# Tuning a minibinder against Orenia hemerythrin

The starting design is a helical minibinder of 88 residues that lays its second and fourth helices against hemerythrin from Orenia. Every structure and binding effect described here is inferred by computation, and none has been measured.

The target sequence, which may be one domain of the protein: MFIKWADDFNIGIELIDRQHQEIFRQTNNFLKKLEKNKDNREKSTETVEHLFYFLSDYFVTHFNDEEELQLKYKYPKYERHKEIHQNFIRKINKIKYEFFDEEESIDELVEIITDKIMEWLINHIAEEDTKISEYIKTHDIK

The starting binder: MSSLAEEVGKVISEMIKNGADVLDVYFYIRKVPEEYVKNLSEEEKKKLAKVYYNAYKSFKGPDALLLLDLIRGGPMREVFEEYLKKHQ

Modelled complex:
Amino acid sequence: MFIKWADDFNIGIELIDRQHQEIFRQTNNFLKKLEKNKDNREKSTETVEHLFYFLSDYFVTHFNDEEELQLKYKYPKYERHKEIHQNFIRKINKIKYEFFDEEESIDELVEIITDKIMEWLINHIAEEDTKISEYIKTHDIK
Amino acid sequence: MSSLAEEVGKVISEMIKNGADVLDVYFYIRKVPEEYVKNLSEEEKKKLAKVYYNAYKSFKGPDALLLLDLIRGGPMREVFEEYLKKHQ
Repeated sequence: MFIKWADDFNIGIELIDRQHQEIFRQTNNFLKKLEKNKDNREKSTETVEHLFYFLSDYFVTHFNDEEELQLKYKYPKYERHKEIHQNFIRKINKIKYEFFDEEESIDELVEIITDKIMEWLINHIAEEDTKISEYIKTHDIK
Repeated sequence: MSSLAEEVGKVISEMIKNGADVLDVYFYIRKVPEEYVKNLSEEEKKKLAKVYYNAYKSFKGPDALLLLDLIRGGPMREVFEEYLKKHQ
């Protein structure tokens, strides 16, 4: 099962666009591993642990790079955008905690990753990240 | 006996020699305690930057860029960026 990247998700900032694509690439790789290993409990558990470790770690790296760019260009909504990022990191950690504590199935996790993490990212790109690119383009001359 | 840079370098080199994928190296680098790295002498930081550079050069395309993101996101960012400029 694949989560499809679309070229219209690009906001026009090379570093940020590449990191968005990297999240899709790695998430799809993990989902492939989960499908292949769904009959092997030890390998499935290891894959889930690596997925959450990667997602929580790489989203922080990505958000920090994005926020650094906002500060460089003095993006006026920096504080609000940073708060949105912080709330999402807490959501990833809550999803991880609930999966292991409540013993959710692999199929339930795949739905959660798709619907709550990746769909959030697509919407965040469209609604918030594009505004950073628009701001930079109109203020780059200064 | 061995410095942190030498130990990390040996582990990463052996991982790559044995066919480890980029995420194995990613997770290993992330597990190196940041406090140990921050407390390294400048000379040891340069040795560790070389180790990370060699790891980065061992991968291609998106995999190499993933390691770059990791290293730039951690305590070695400034020393590694200086090493990159020097070795383009």

On binder helix 2, L23, Y26 and F27 cover a largely aromatic patch that includes target F30, H50, Y53 and F54, while the binder's R30 forms a salt bridge with target D57. On helix 4, L66 rests against target E22, F54 and Y58, and the binder's D69 pairs with target R18 and hydrogen-bonds to target Y58. Each mutant below changes the best binder so far, called the parent, and is compared with it.

1. D21->N/L65->F alters a loop aspartate that grazes target K33 and a helix 4 leucine that leans on target R18. Predicted binding is sharply reduced, and the starting design stays the parent. The mutant cannot be placed reliably on the target, so there are no contacts to show which mutation is responsible.

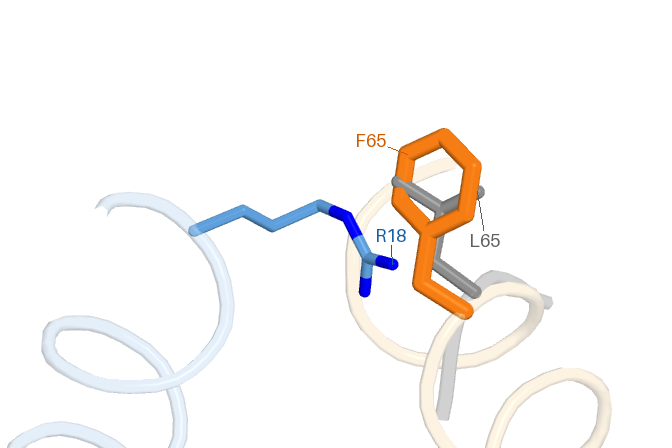
L65->F is overlaid on the parent's pose beside target R18, with the old side chain in gray, the new one in orange and the target residue in blue. Only one of the repeated predictions is pictured each time, with dashes for its possible hydrogen bonds; the text goes by what most predictions agree on, which may be fewer bonds.

2. K31->R exchanges one positive side chain for another at a helix 2 position with no lasting hold on the target. Predicted binding is essentially unchanged, and the parent is kept. Arginine finds no regular partner either, which probably explains why the swap matters so little.

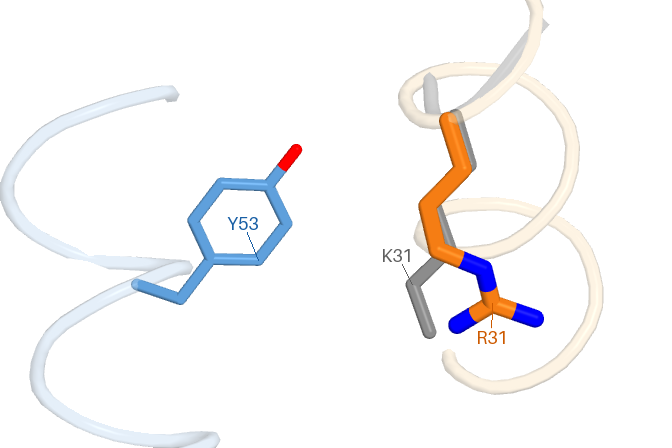
K31->R is shown with target Y53.

3. D21->S/F27->M changes the loop residue near target K33 and the helix 2 ring that lies against target H50, Y53 and F54. The mutant underperforms badly in silico and is dropped. Its position on the target is uncertain. A flexible methionine may be a poor substitute for a flat ring among aromatic neighbours, though the loop mutation could also contribute.

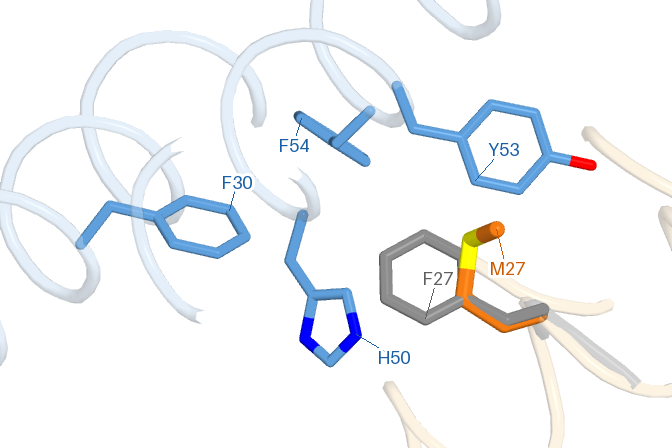
F27->M is overlaid on the parent's pose among target F30, H50, Y53 and F54.

4. Y26->F/R77->Y removes the hydroxyl from a helix 2 tyrosine that touches target F54 and hydrogen-bonds to target D57, and replaces a helix 5 arginine paired with target E68. Computed binding goes up, making this the new parent. F26 sits against target Y53 and D57, while the binder's Y77 has no persistent partner. Binder F27 gains target F30, and binder D69 gains a backbone hydrogen bond to target T61, although the binder's L23 loses packing and its D63 loses a salt bridge to target R25. The helices may be seated more favorably, but this mutant alone cannot credit either mutation.

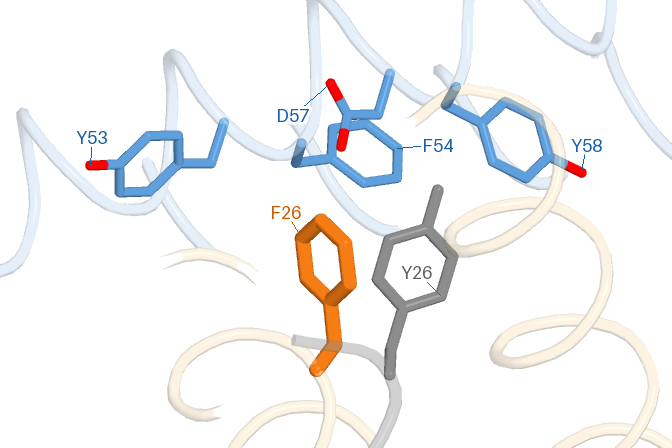
Y26->F is shown with target Y53, F54, D57 and Y58.

5. P33->S/V37->A/L84->M changes two residues in helix 2 and one in helix 5, none in sustained contact with the target. The modelled interface improves, and all three mutations are carried forward. The new side chains also stay off the target, but nearby binder E34 gains a hydrogen bond to target Y53. Proline disrupts helical hydrogen bonding, so its removal may let helix 2 settle, although that effect is not isolated here.

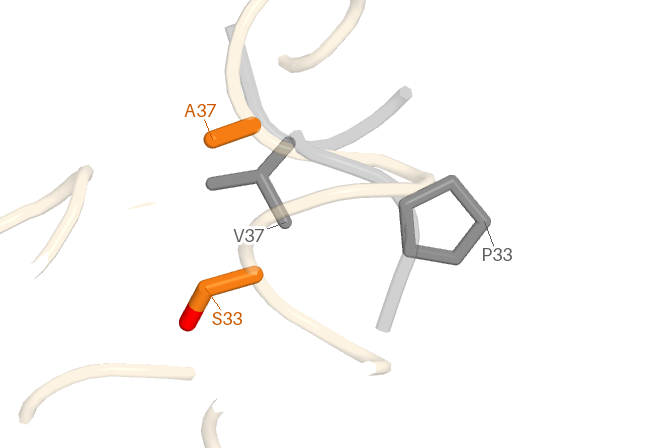
P33->S and V37->A are shown with the earlier binder overlaid on the mutant's pose and no target residue close enough to draw.

6. K31->L/L65->F replaces a lysine that, in this parent, pairs with target E49 and touches target Y53, along with the leucine beside target R18. Computed binding goes down steeply, so the parent stands. L31 loses the lysine's contacts. F65 spreads across target L15, R18, Q19 and E22, but binder D69 loses its salt bridge to target R18 and its backbone hydrogen bond to target T61. The larger ring may disturb this polar network. Both mutants containing F65 fare poorly, though each has a second mutation.

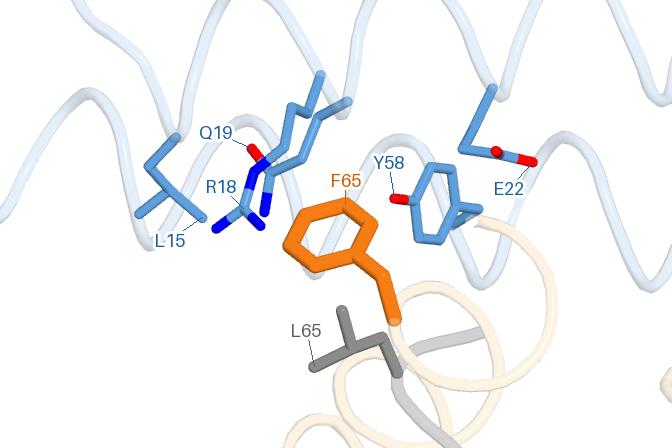
L65->F is shown with target L15, R18, Q19, E22 and Y58.

7. R72->A/G74->A shortens a helix 4 arginine that lies on target T61 and pairs with target D65, and adds a methyl group to a loop glycine skimming target D57. The pair is predicted to diminish binding greatly and is discarded. The salt bridge is gone, and the alanines only brush target T61 and D57. Losing the arginine's charge and reach is a likely cause, though the loop may also need glycine's flexibility.

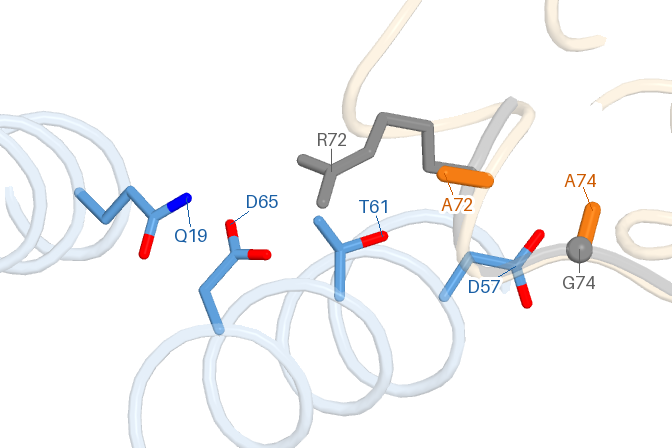
R72->A and G74->A are shown with target Q19, D57, T61 and D65.

8. L66->K puts a charge in place of the helix 4 leucine resting against target E22 and Y58. Predicted binding is reduced, and leucine stays. K66 still touches target E22 but forms no salt bridge with it, and the contact with target Y58 disappears. Nonpolar packing against that ring seems to be worth more here than a positive charge near an acid.

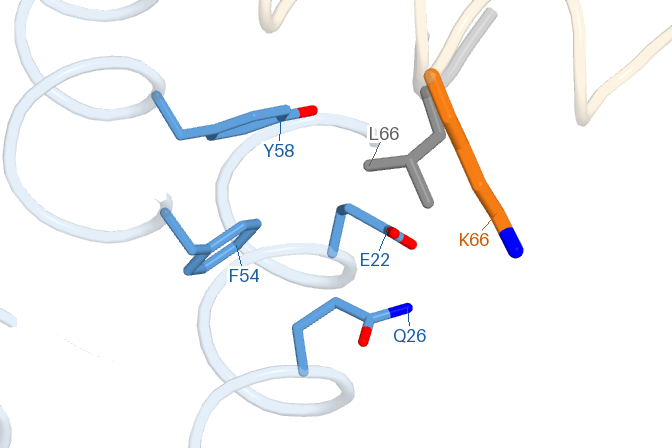
L66->K is shown with target E22, Q26, F54 and Y58.

9. R30->E/G74->D introduces acids at the helix 2 arginine that lies along target Y53 and pairs with target D57, and at the loop glycine near that same aspartate. In silico, the mutant underperforms by a wide margin and is set aside. No dependable binding arrangement emerges. Removing a salt bridge while placing two negative charges near target D57 plausibly turns attraction into repulsion.

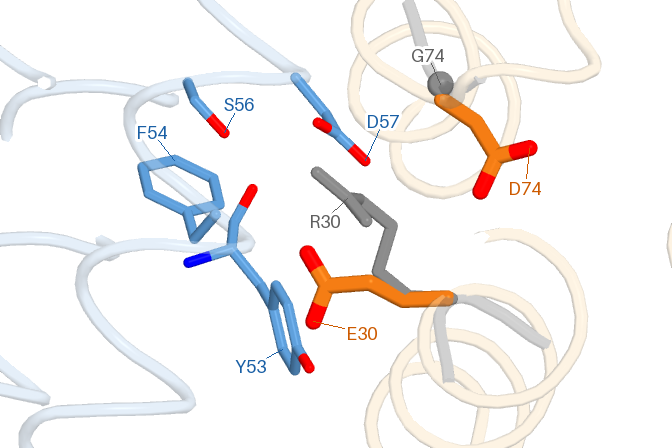
R30->E and G74->D are overlaid on the parent's pose with target Y53, F54, S56 and D57.

10. E34->D/R72->F/Y77->F alters the glutamate hydrogen-bonded to target Y53, the arginine on target T61 and D65, and an unengaged helix 5 tyrosine. The modelled interface deteriorates severely, and none of the three is kept. D34 only grazes target Y53, neither phenylalanine holds the target, and binder D69 loses its backbone hydrogen bond to target T61. The shorter acid and the missing positive charge probably cost useful polar contacts, in unknown shares.

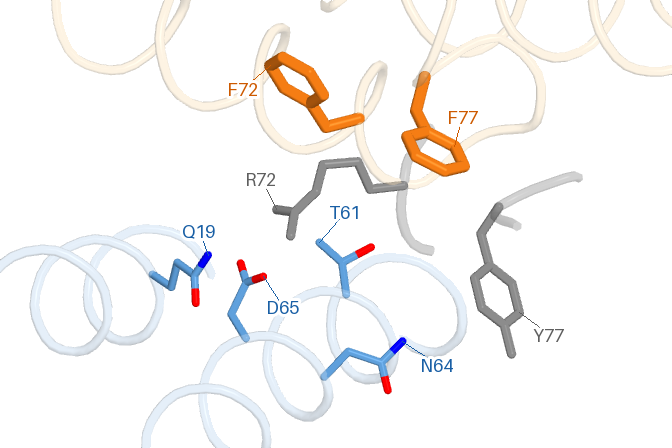
R72->F and Y77->F are shown with target Q19, T61, N64 and D65.

11. K46->E reverses a charge on helix 3, away from the interface. Computed binding stays about level, and the parent is retained. The glutamate is no more engaged than the lysine was, so it is presumably too distant for its charge to matter.

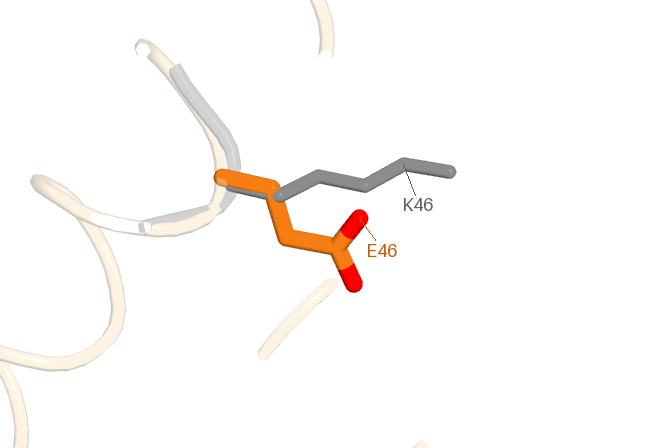
K46->E is shown with no target residue close enough to draw.

12. Y77->R returns the unengaged helix 5 tyrosine to its original identity. This mutation is predicted to boost binding, and the mutant becomes the parent. R77 now rests against target V60, whereas in the starting design it pairs with target E68. Arginine's long side chain can supply packing as well as charge, which may be the benefit here. The result also suggests that Y26->F drives the gain in mutant 4, although the surrounding sequence differs.

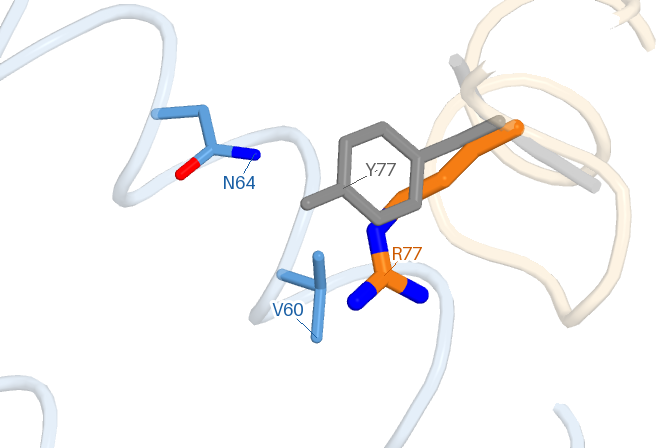
Y77->R is shown with target V60 and N64.

13. R30->M/D69->S/L70->W changes the arginine paired with target D57, the aspartate linking target R18, Y58 and T61, and a helix 4 leucine against target F54 and Y58. Predicted binding is greatly reduced, leaving the parent in place. The mutant has no trustworthy placement on the target. Removing two salt-bridging residues while adding a bulky tryptophan offers several possible causes that cannot be separated.

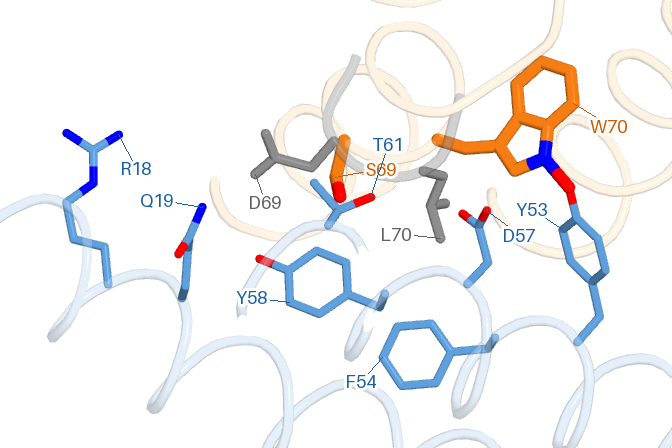
D69->S and L70->W are shown with target R18, Q19, Y53, F54, D57, Y58 and T61.

14. R72->D reverses the charge of the arginine that touches target T61 and pairs with target D65. Computed binding goes far down, and arginine is retained. D72 makes no lasting contact, and the binder's F26, R30 and E34 all lose some packing over on helix 2. Repulsion from target D65 may contribute, but mutants with neutral alanine or phenylalanine here also fare badly, so the likelier common cause is loss of the long, positive side chain.

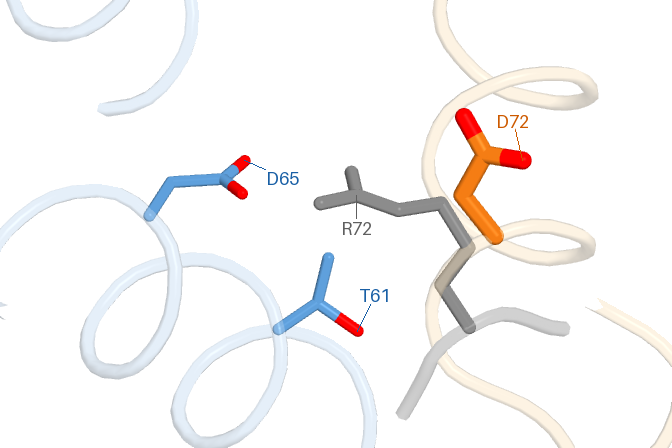
R72->D is shown with target T61 and D65.

15. L23->V/L70->V shortens two leucines, the first brushing target Q26 and F30 and the second lying against target F54 and Y58. The mutant heavily underperforms its parent in silico and goes no further. The binder shifts on the target, with V23 meeting target H50 and F54 while the binder's V70 loses its hold. Valine may be too short to fill the space at position 70, and it also suits helices less well than leucine.

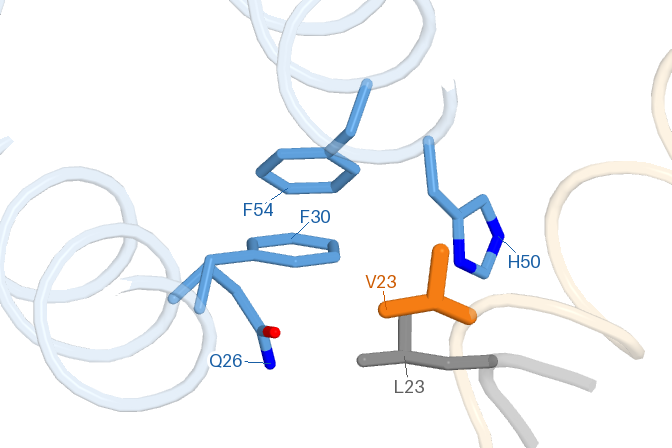
L23->V is shown with target Q26, F30, H50 and F54.

16. R30->F/G74->A/R77->K replaces the arginine on target Y53 and D57, the glycine near target D57 and the arginine on target V60. Together they are predicted to diminish binding sharply, and the parent stays. F30 keeps contact with target Y53 but cannot form a salt bridge, K77 scarcely reaches target V60, and binder E34 lets go of target Y53. A new backbone hydrogen bond from A74 to target D57 apparently cannot offset these losses.

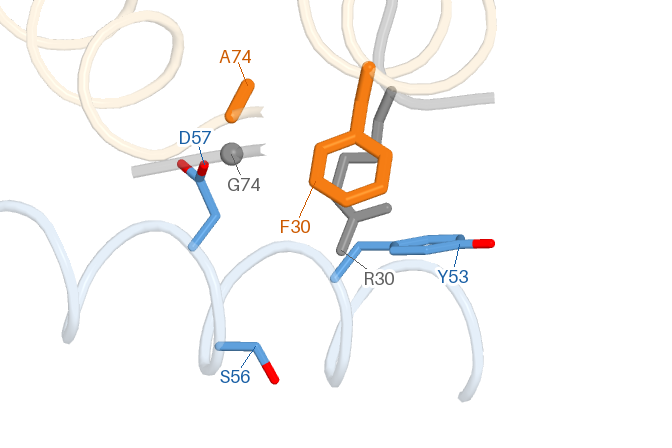
R30->F and G74->A are shown with target Y53, S56 and D57.

17. V79->A trims a helix 5 residue that has no regular partner on the target. Predicted binding is about the same, so the mutation is not adopted. A79 also stays clear of the interface. Binder K31 gains a salt bridge to target E49, but such surface pairs compete with water and may add little.

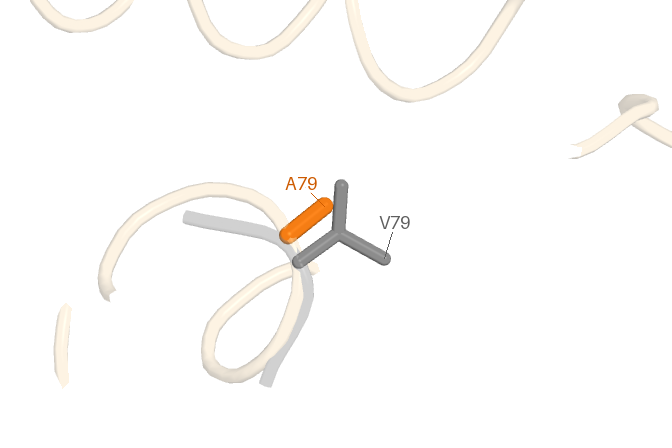
V79->A is shown with no target residue near enough to include.

18. F26->Y/L66->M/G73->L changes the ring on target Y53 and D57, the leucine on target E22 and Y58, and a helix 4 glycine with a backbone hydrogen bond to target T61. The modelled interface deteriorates markedly, and the parent is kept. Y26 hydrogen-bonds to target D57, M66 adds target Q26, and L73 trades the glycine's hydrogen bond for contact with target D57 and V60. Meanwhile, binder E34 loses target Y53, and binder D69 loses packing against target T61. Bulk at position 73 may prevent a close approach, though the other mutations could share the blame.

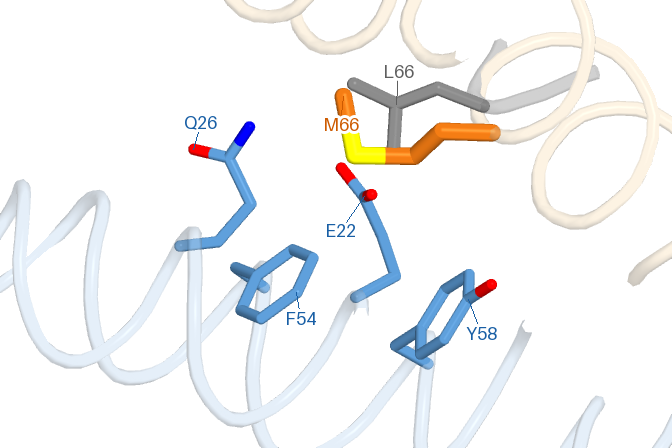
L66->M is shown with target E22, Q26, F54 and Y58.

The best design overall is mutant 12, which far outperforms the starting design in silico. With position 77 back to arginine, its net mutations are Y26->F/P33->S/V37->A/L84->M.

Its sequence: MSSLAEEVGKVISEMIKNGADVLDVFFYIRKVSEEYAKNLSEEEKKKLAKVYYNAYKSFKGPDALLLLDLIRGGPMREVFEEYMKKHQ

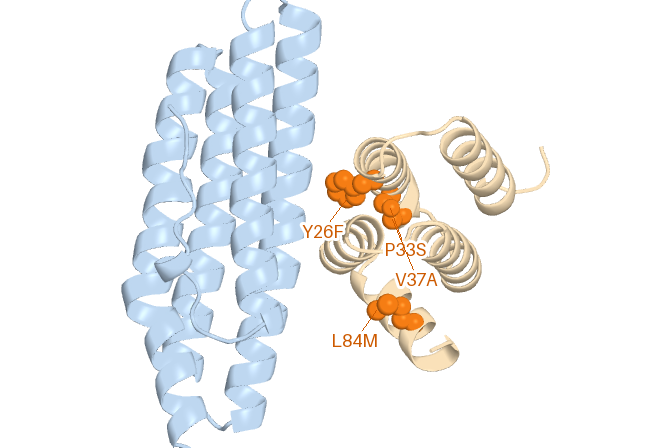
The whole final complex is shown with the target in pale blue, the binder in pale orange and the side chains that differ from the start as orange spheres.

Against this target, the predictions favor a nonpolar centre bordered by matched charges. In the confidently modelled final interface, the binder's F26 and F27 set aromatic rings against target Y53, with F27 also reaching target F30 and H50. Binder leucines 66 and 70 cover target Y58, and leucine 65 lies against target R18. Around them, the favored binder residues are R30 for target D57, R72 for target D65, D69 for target R18, Y58 and T61, E34 for target Y53, and R77 for target V60. Single mutations support the choices at binder positions 66, 72 and 77, while the others rest on contacts and combined mutations.

The predictions also favor keeping the binder's glycines at 73 and 74 and adopting S33, A37 and M84 as a set. They argue against placing acids opposite target D57 or D65, or trading salt bridges for hydrophobic bulk. On the binder, a large ring at 65, a lysine at 66 and a shortened side chain at 70 all accompany weaker predicted binding.